The target, a sulfotransferase domain-containing protein from a viral metagenome: MYIHLNLLGPYNSGTNIINNLLIKSFNDEIKYEGTIHIWKHSINLKDIEKSIKNNKDTLFVVVYRPLYSWFKSMEKEKYDIIWDKKIDSEITFSKIKFKNIIELYEEYYRMYKYLIETYENVICLEYYKICDINISYNYITQKVKPFNIDLLDTDSYNKILNTRSKKHGYPVNNSQEALDKKKILDEEQQEDFPINYDIVNFYEEEI

The starting nanobody: EVQLVESGGGVVQPGGSLRLSCVASRIIVRIKVMAWYRQTPGNQRDWLATIFSSGSTLYADSVKGRFTVSRDNAKNTVYLQMNSLRPEDTALYYCRDVKRGYWGQGTLVTVSS

Backbone model:
């Protein structure tokens, strides 16, 4: 029985917003507690594996965000990462140097691919499917129901989903139209980026 | 790409039993999480049971105590033993590779007197 949730993802992959959405959206009979075992932005595979193995009552949820929209968010807010915001520049995170931000993205999602393939209690949620009000409820339900996790009713879920877009005082560019445009741009720009397509294709599910 | 094939469906009387099989082929990596679902006409597929590569299992309340999921990792096969069948168990039964989202074609179970 899963009673804990631990989000995993890079900075700006939406882990905070999605964590809040999920913990508020699960049925009252399942007591979910937030991130308690491993830092959601960790890139240390050994530490993450130890946490997964030691916490069988925890569902680890990787959030996949396509590269282009993620890169644009990183340009706006890089947090404590040492980086000059240029796509081809060296970047330092957690005392590890990466050749560029593409390599950082690839190392994260290569690590997550291995974890998803190796451990039964690691799943992946796609950022744009979570954010799309037309499919989000059914998408999340299909992902968590095999773990015997139920969501609240559709109206309550959608209210929580919409609330995250209003918490900052102004309409954020998270309208369905804006999300659709970002999704299309991610698909178009992904082909132009020097990224390992095996990693990207693994995460993109056909609907 | 994984291919899933269900079998073992058929017609059975109320109170009877059936055992369904789901054989996975074209597998490079062992399937970590397999699940059984069922679907009646006009409705969404309902989750019934999950089996993990560890052998751990989960059941929907509607089938707990009557259905048992098991697996044979050497044969890449998952089983659903269905006992004490009821007319409301009549449905098309699917297996699913949960992590990859692949579905089988389904096998029909009819429970009728």
């Amino acid at each position: 029985m899963y009673i804990h949730l631990n989000l995993l993802g890079p900075y700006n992959s939406g882990t905070n917003i999605i964590n809040n959405l999920l913990i508020k959206s699960f049925n009252d009979e399942i007591k979910y507690e937030g991130t308690i075992h491993i830092w959601k932005h960790s890139i240390n595979l050994k530490d993450i594996e130890k946490s997964i193995k030691n916490n069988k009552d925890t569902l680890f949820v990787v959030v996949y965000r396509p590269l282009y929209s993620w890169f644009k968010s990183m340009e706006k807010e890089k947090y404590d990462i040492i980086w000059d915001k240029k796509i081809d520049s060296e970047i330092t995170f957690s005392k590890i140097k990466f050749k560029n931000i593409i390599e950082l993205y690839e190392e994260y999602y290569r690590m997550y691919k291995y974890l998803i393939e190796t451990y039964e209690n690691v799943i992946c949620l796609e950022y744009y499917k979570i954010c799309d009000i037309n499919i989000s409820y059914n998408y999340i339900t299909q992902k968590v129901k095999p773990f015997n996790i139920d969501l609240l009713d559709t109206d309550s879920y959608n209210k929580i989903l919409n609330t995250r877009s209003k918490k900052h005082g102004y309409p954020v560019n998270n309208s369905q139209e804006a999300l659709d445009k970002k999704k299309i741009l991610d698909e178009e720009q992904q082909e132009d980026f020097p990224i390992n397509y095996d990693i990207v294709n693994f995460y993109e599910e056909e609907i | 790409e994984v291919q899933l094939v269900e079998s073992g469906g058929g017609v059975v009387q109320p109170g009877g039993s059936l055992r369904l099989s789901c054989v996975a082929s074209r597998i490079i990596v062992r399937i970590k999480v397999m699940a059984w679902y069922r679907q009646t006409p006009g409705n969404q597929r309902d989750w019934l049971a999950t089996i993990f590569s560890s052998g751990s299992t989960l059941y929907a309340d509607s089938v707990k105590g009557r259905f048992t999921v098991s697996r044979d990792n050497a044969k890449n096969t998952v089983y659903l033993q269905m006992n004490s069948l009821r007319p409301e168990d009549t449905a098309l039964y699917y297996c699913r590779d949960v992590k990859r989202g692949y579905w089988g074609q389904g096998t029909l179970v009819t429970v009728s007197s």

The target site comprised a helix and loop spanning Ile116 to Glu120, the adjoining strand at Val122 and Ile123, and another helix and loop spanning Gln142 to Asn148. Initially, the binder's CDR1 lay against target Glu117, Thr118 and Glu120, while CDR2 bridged Glu120, Pro146 and Phe147. CDR3 hydrogen-bonded to the target backbone, and framework Trp47 rested on target Lys145, Pro146 and Asn148.

All structures, and all gains, losses and unchanged outcomes, were computed rather than measured. Each candidate was compared with its parent, the best design up to that point.

Candidate 1 carried threonine in place of Ser53, isoleucine in place of Leu58, alanine in place of Arg96 and arginine in place of Lys99, and predicted binding was far weaker. In the parent's CDR3, Arg96 had hydrogen-bonded to the target backbone at Gln142, and Lys99 at Ile116, Tyr119 and Val122. The candidate could not be placed reliably, so the cause remained unassigned.

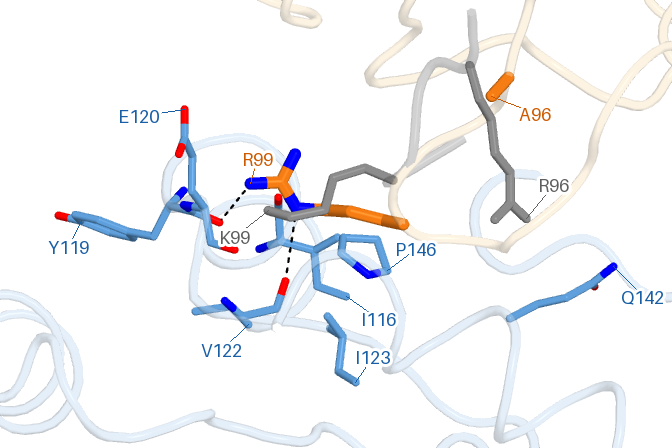
Arginine in place of Lys99 and alanine in place of Arg96 near target Tyr119, Val122 and Gln142, with old side chains gray, new ones orange and target residues blue. Each close-up shows one of several predicted models, with close polar atoms joined by dashes; the text counts only contacts that most of the models share.

With tyrosine in place of Lys32, candidate 2 was less likely to bind, by the model. The CDR1 lysine had lain against target Glu117 and Thr118, whereas tyrosine found no lasting partner. Contacts gained elsewhere did not compensate, suggesting that lysine suited this acidic helix end.

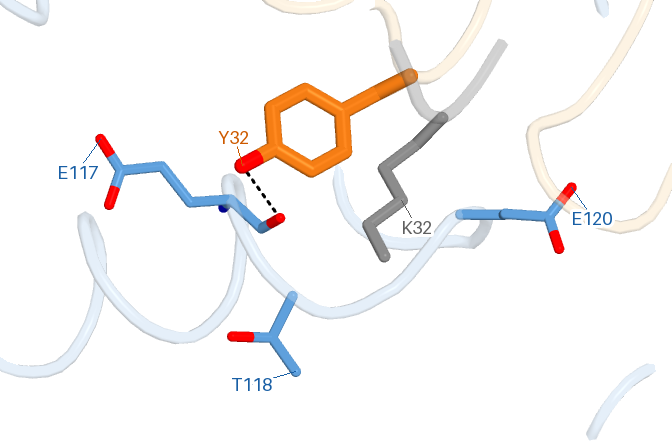
Tyrosine in place of Lys32, beside target Glu117, Thr118 and Glu120.

Candidate 3 combined leucine in place of Val29, threonine in place of Lys32, phenylalanine in place of Val33 and isoleucine in place of Thr50; predicted affinity fell sharply. No dependable complex emerged. Isoleucine lacked the hydroxyl that could bond binder Thr50 to the backbone of target Pro146, and phenylalanine may have crowded target Glu120, but neither effect was isolated.

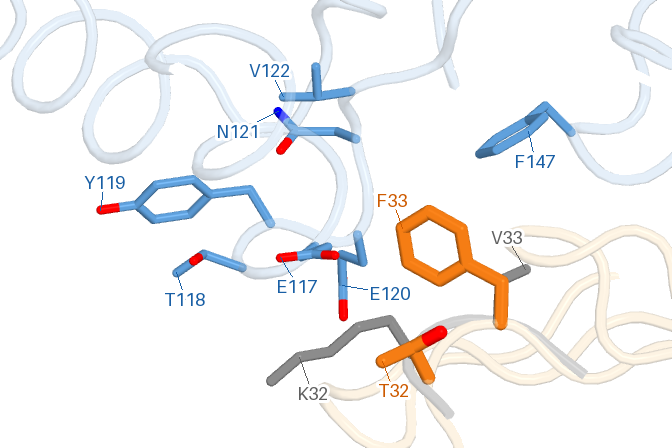
Phenylalanine in place of Val33 and threonine in place of Lys32, overlaid on the parent's pose near target Thr118 and Glu120.

Glycine in place of Ser53, in candidate 4, was predicted to diminish binding. The CDR2 serine had only grazed target Glu120, and glycine formed a backbone hydrogen bond to it. However, binder Lys32 lost contact with target Thr118. That loss, or greater loop flexibility, may have outweighed the new bond.

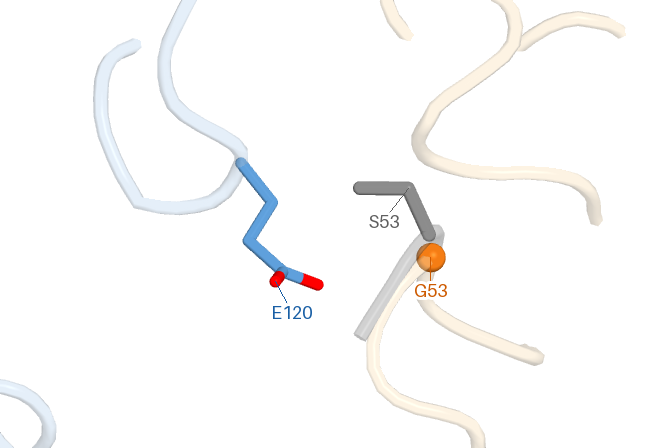
Glycine in place of Ser53, next to target Glu120.

Candidate 5 had phenylalanine in place of Arg96, and the modelled interface improved. The ring lay against target Gln142, replacing arginine's hydrogen bond. Binder Ala35 and Val98 gained contacts with target Pro146 and Phe147, respectively, and binder Ser53 hydrogen-bonded to target Glu120. Closer seating on the nonpolar patch plausibly explained the gain. This candidate became the parent.

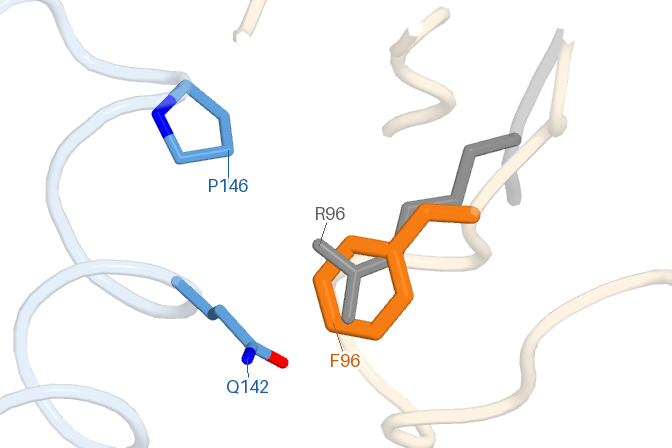
Phenylalanine in place of Arg96, with target Gln142 and Pro146.

In candidate 6, with arginine in place of Lys32, serine in place of Thr50, phenylalanine in place of Ser54 and methionine in place of Leu58, the modelled interface deteriorated greatly. Serine preserved the contacts with target Pro146, and methionine reached target Tyr2 as well as Phe147. Arginine, however, lost lysine's hold on target Thr118, and binder positions 53 and 54 no longer hydrogen-bonded to target Glu120. These losses seemed the likelier causes.

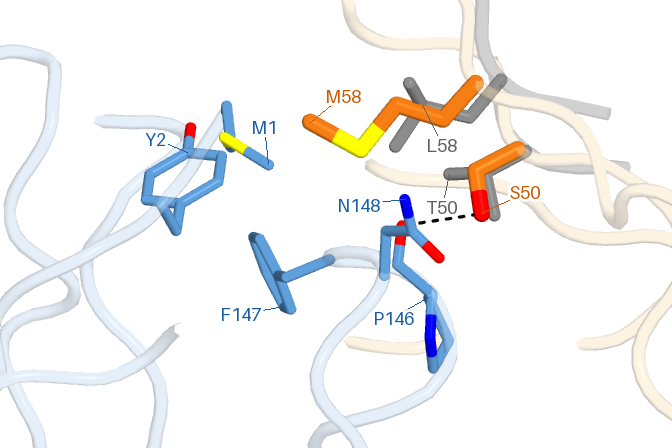
Methionine in place of Leu58 and serine in place of Thr50, near target Tyr2, Pro146 and Phe147.

Candidate 7, with aspartate in place of each of Ala35, Phe52 and Ser54 and isoleucine in place of Leu58, was far less likely to bind, by the model. Its position on the target was uncertain. In the parent's arrangement, the new carboxylates would have faced the target's nonpolar Pro146 and Phe147 and acidic Glu120, probably a poor setting for negative charge.

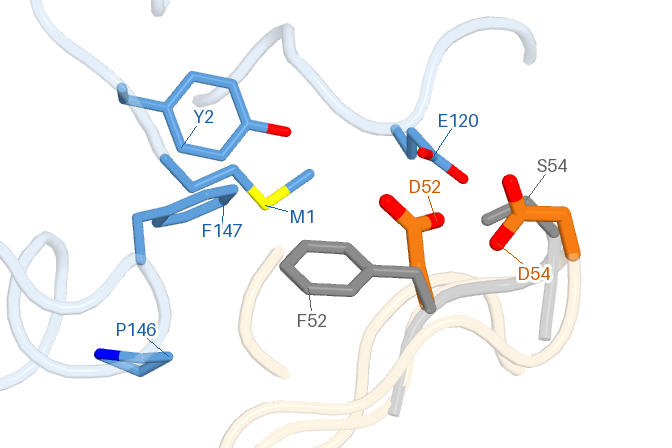
Aspartate in place of Phe52 and Ser54, overlaid on the parent's pose near target Glu120 and Phe147.

Valine in place of Phe52 made predicted binding much weaker in candidate 8. The CDR2 ring had spanned target Glu120 and Phe147, but valine reached only Glu120. This single substitution suggested that hydrophobicity was insufficient without the ring's reach.

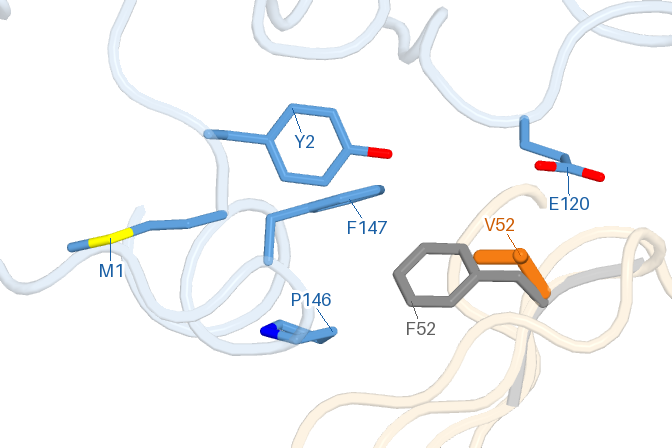
Valine in place of Phe52, with target Tyr2, Glu120 and Phe147.

Candidate 9 paired aspartate in place of Phe52 with histidine in place of Ser53, and predicted affinity fell steeply. No trustworthy binding geometry was obtained. Removal of the ring from target Phe147 was a plausible cause, although replacing the serine that bonded to target Glu120 may have contributed.

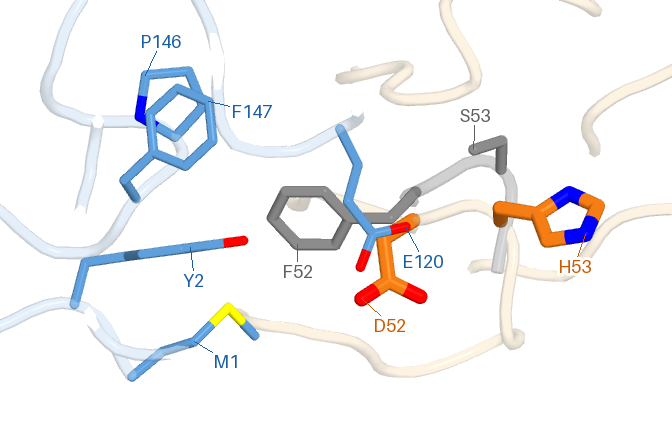
Aspartate in place of Phe52 and histidine in place of Ser53, near target Glu120 and Phe147.

Isoleucine in place of Phe96 and asparagine in place of Gly101, together in candidate 10, were predicted to boost binding. Glycine had merely brushed target Lys143 and Glu206, whereas asparagine hydrogen-bonded to target Gln142. Isoleucine made no persistent contact, and some packing against target Ile123, Pro146 and Phe147 disappeared. The new bond may have outweighed these losses, but the substitutions were not tested separately. Both were carried forward.

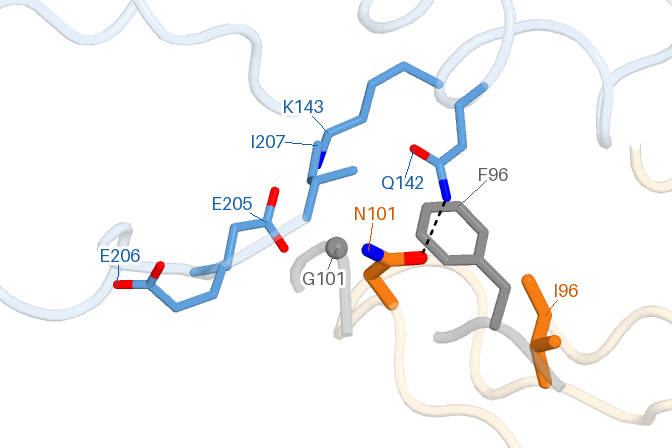
Asparagine in place of Gly101 and isoleucine in place of Phe96, near target Gln142, Lys143 and Glu206.

Candidate 11 introduced lysine in place of Val33 and valine in place of Lys99; predicted binding was weaker. The new lysine took over the old one's bonds to the target backbone at Ile116, Tyr119 and Val122, while valine met target Ile116 and Phe202. Binder Lys32 lost target Thr118, however, and binder Ser54 lost its backbone bond to target Glu120, so relocating the amine may have disturbed its neighbours.

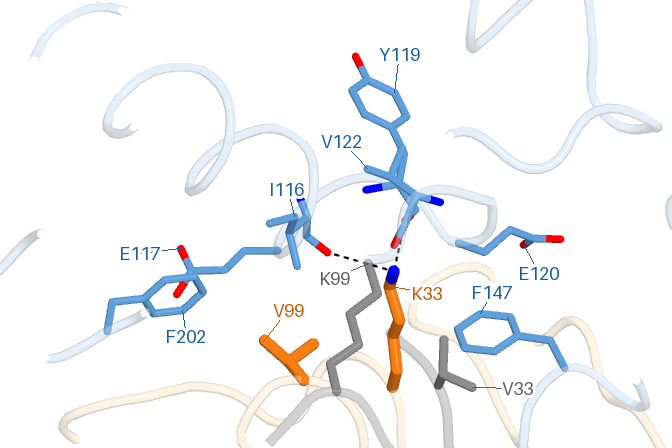
Valine in place of Lys99 and lysine in place of Val33, among target Ile116, Tyr119, Val122 and Phe202.

Candidate 12 had asparagine in place of each of Ser56, Leu58 and Lys99, plus arginine in place of Ile96, and predicted affinity rose. The binder shifted on the target. Its Asn58 exchanged leucine's packing against target Phe147 for a hydrogen bond to the Pro146 backbone. Binder Asn99 bonded to the target backbone at Glu120 and Val122, and binder Arg96 did so at Gln142, despite the nearby positive charge of target Lys143. Binder Asn56 remained unengaged, while Val33 and Ala35 gained packing against target Phe147 and Pro146, respectively. Backbone recognition and reseating probably acted together, and this candidate became the parent.

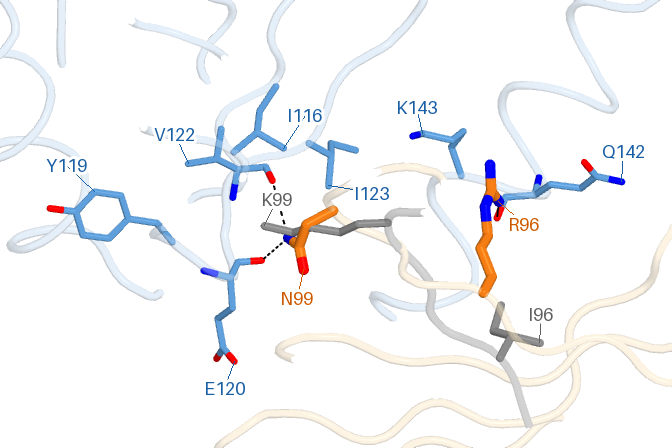
Asparagine in place of Lys99 and arginine in place of Ile96, with target Glu120, Val122, Gln142 and Lys143.

Proline in place of Val29 and leucine in place of Ser53 left predicted binding essentially unchanged in candidate 13. Proline skimmed target Glu117, and leucine gave up serine's hydrogen bonds to target Glu120. Those bonds appeared dispensable here, or their loss was offset. The parent was retained.

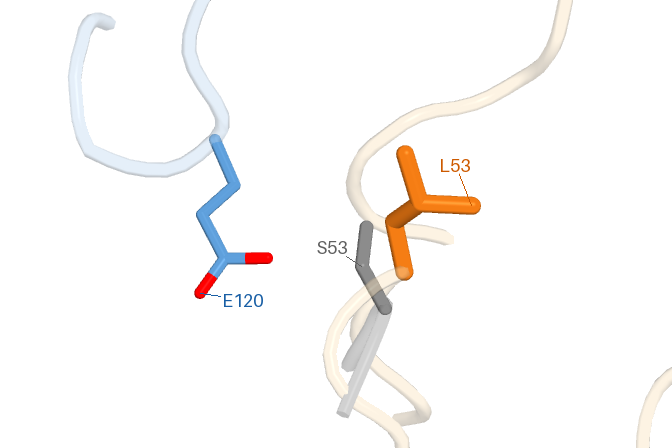
Leucine in place of Ser53, beside target Glu120.

With valine in place of Ser53 and tyrosine in place of Asn101, the modelled interface of candidate 14 deteriorated. Valine lost the bonds to target Glu120, and tyrosine traded a hydrogen bond to target Lys143 for packing against Lys143 and Glu206. Binder Asn99 also lost its bond to target Glu120, and binder Arg100 its contact with target Glu117. Since leucine had been tolerated at position 53, disturbance of CDR3 seemed the likelier explanation, though valine was not excluded.

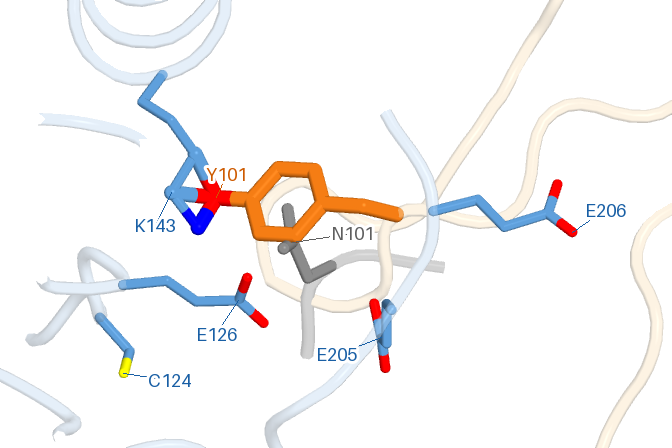
Tyrosine in place of Asn101, near target Lys143 and Glu206.

Candidate 15 contained isoleucine in place of Val33, glycine in place of Ala35, proline in place of Ser53 and leucine in place of Arg100, a combination predicted to diminish binding severely. The replaced residues had contacted target Glu117, Glu120, Pro146 and Phe147. Glycine and proline might have altered the binder's backbone, but no reliable complex was available to explain the result.

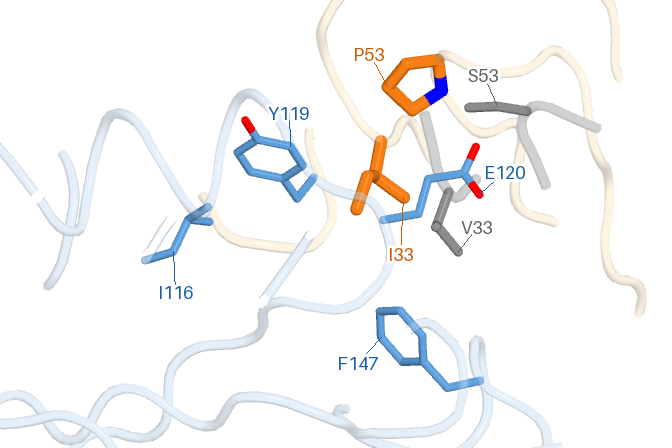
Isoleucine in place of Val33 and proline in place of Ser53, overlaid on the parent's pose near target Glu120 and Phe147.

For candidate 16, with isoleucine in place of Arg30 and leucine in place of Ser53, predicted affinity stayed about level. Neither side chain at binder position 30 engaged the target steadily, and leucine again gave up the bonds to target Glu120 at little apparent cost. Neither substitution was kept.

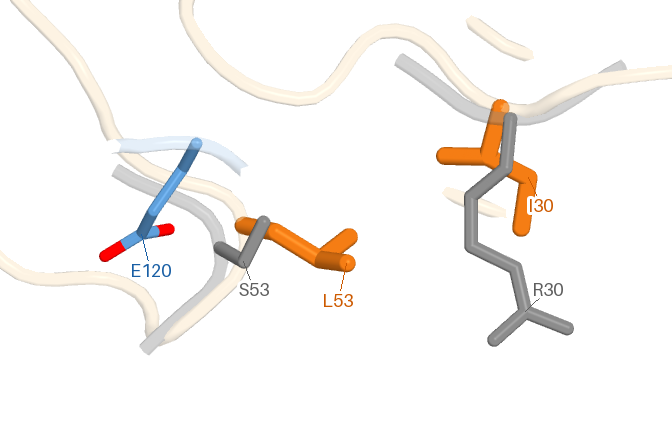
Leucine in place of Ser53 and isoleucine in place of Arg30, with target Glu120.

Candidate 12 was the best design overall, with a confidently modelled interface and far stronger predicted binding than the start. It differed from the start by asparagines at positions 56, 58, 99 and 101, position 96 having returned to arginine.

Its sequence: EVQLVESGGGVVQPGGSLRLSCVASRIIVRIKVMAWYRQTPGNQRDWLATIFSSGNTNYADSVKGRFTVSRDNAKNTVYLQMNSLRPEDTALYYCRDVNRNYWGQGTLVTVSS

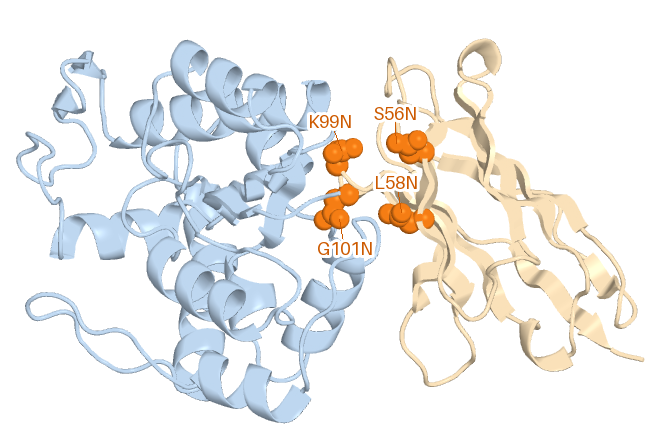
The whole final complex, with the target pale blue, the binder pale orange and side chains that differ from the start as orange spheres.

Overall, the predictions favored a binder that covered target Pro146 and Phe147 with nonpolar side chains and surrounded them with hydrogen bonds. Single substitutions gave the clearest support to an aromatic ring at binder position 52 and lysine at 32. Binder Val33, Ala35, Trp47 and Val98 completed the nonpolar cover. The favored design directed donors from Tyr37, Thr50, Asn58, Arg96 and Asn99 to the target backbone, and its Asn101 bonded to target Lys143, although the asparagines were supported only in combination. Binder position 96 accepted different side chains depending on context, and position 53 tolerated leucine in the final setting. The predictions disfavored shrinking binder Phe52, placing glycine at 53 and separating Lys32 from target Thr118. Less certainly, they also disfavored acidic side chains facing target Glu120 or the nonpolar patch.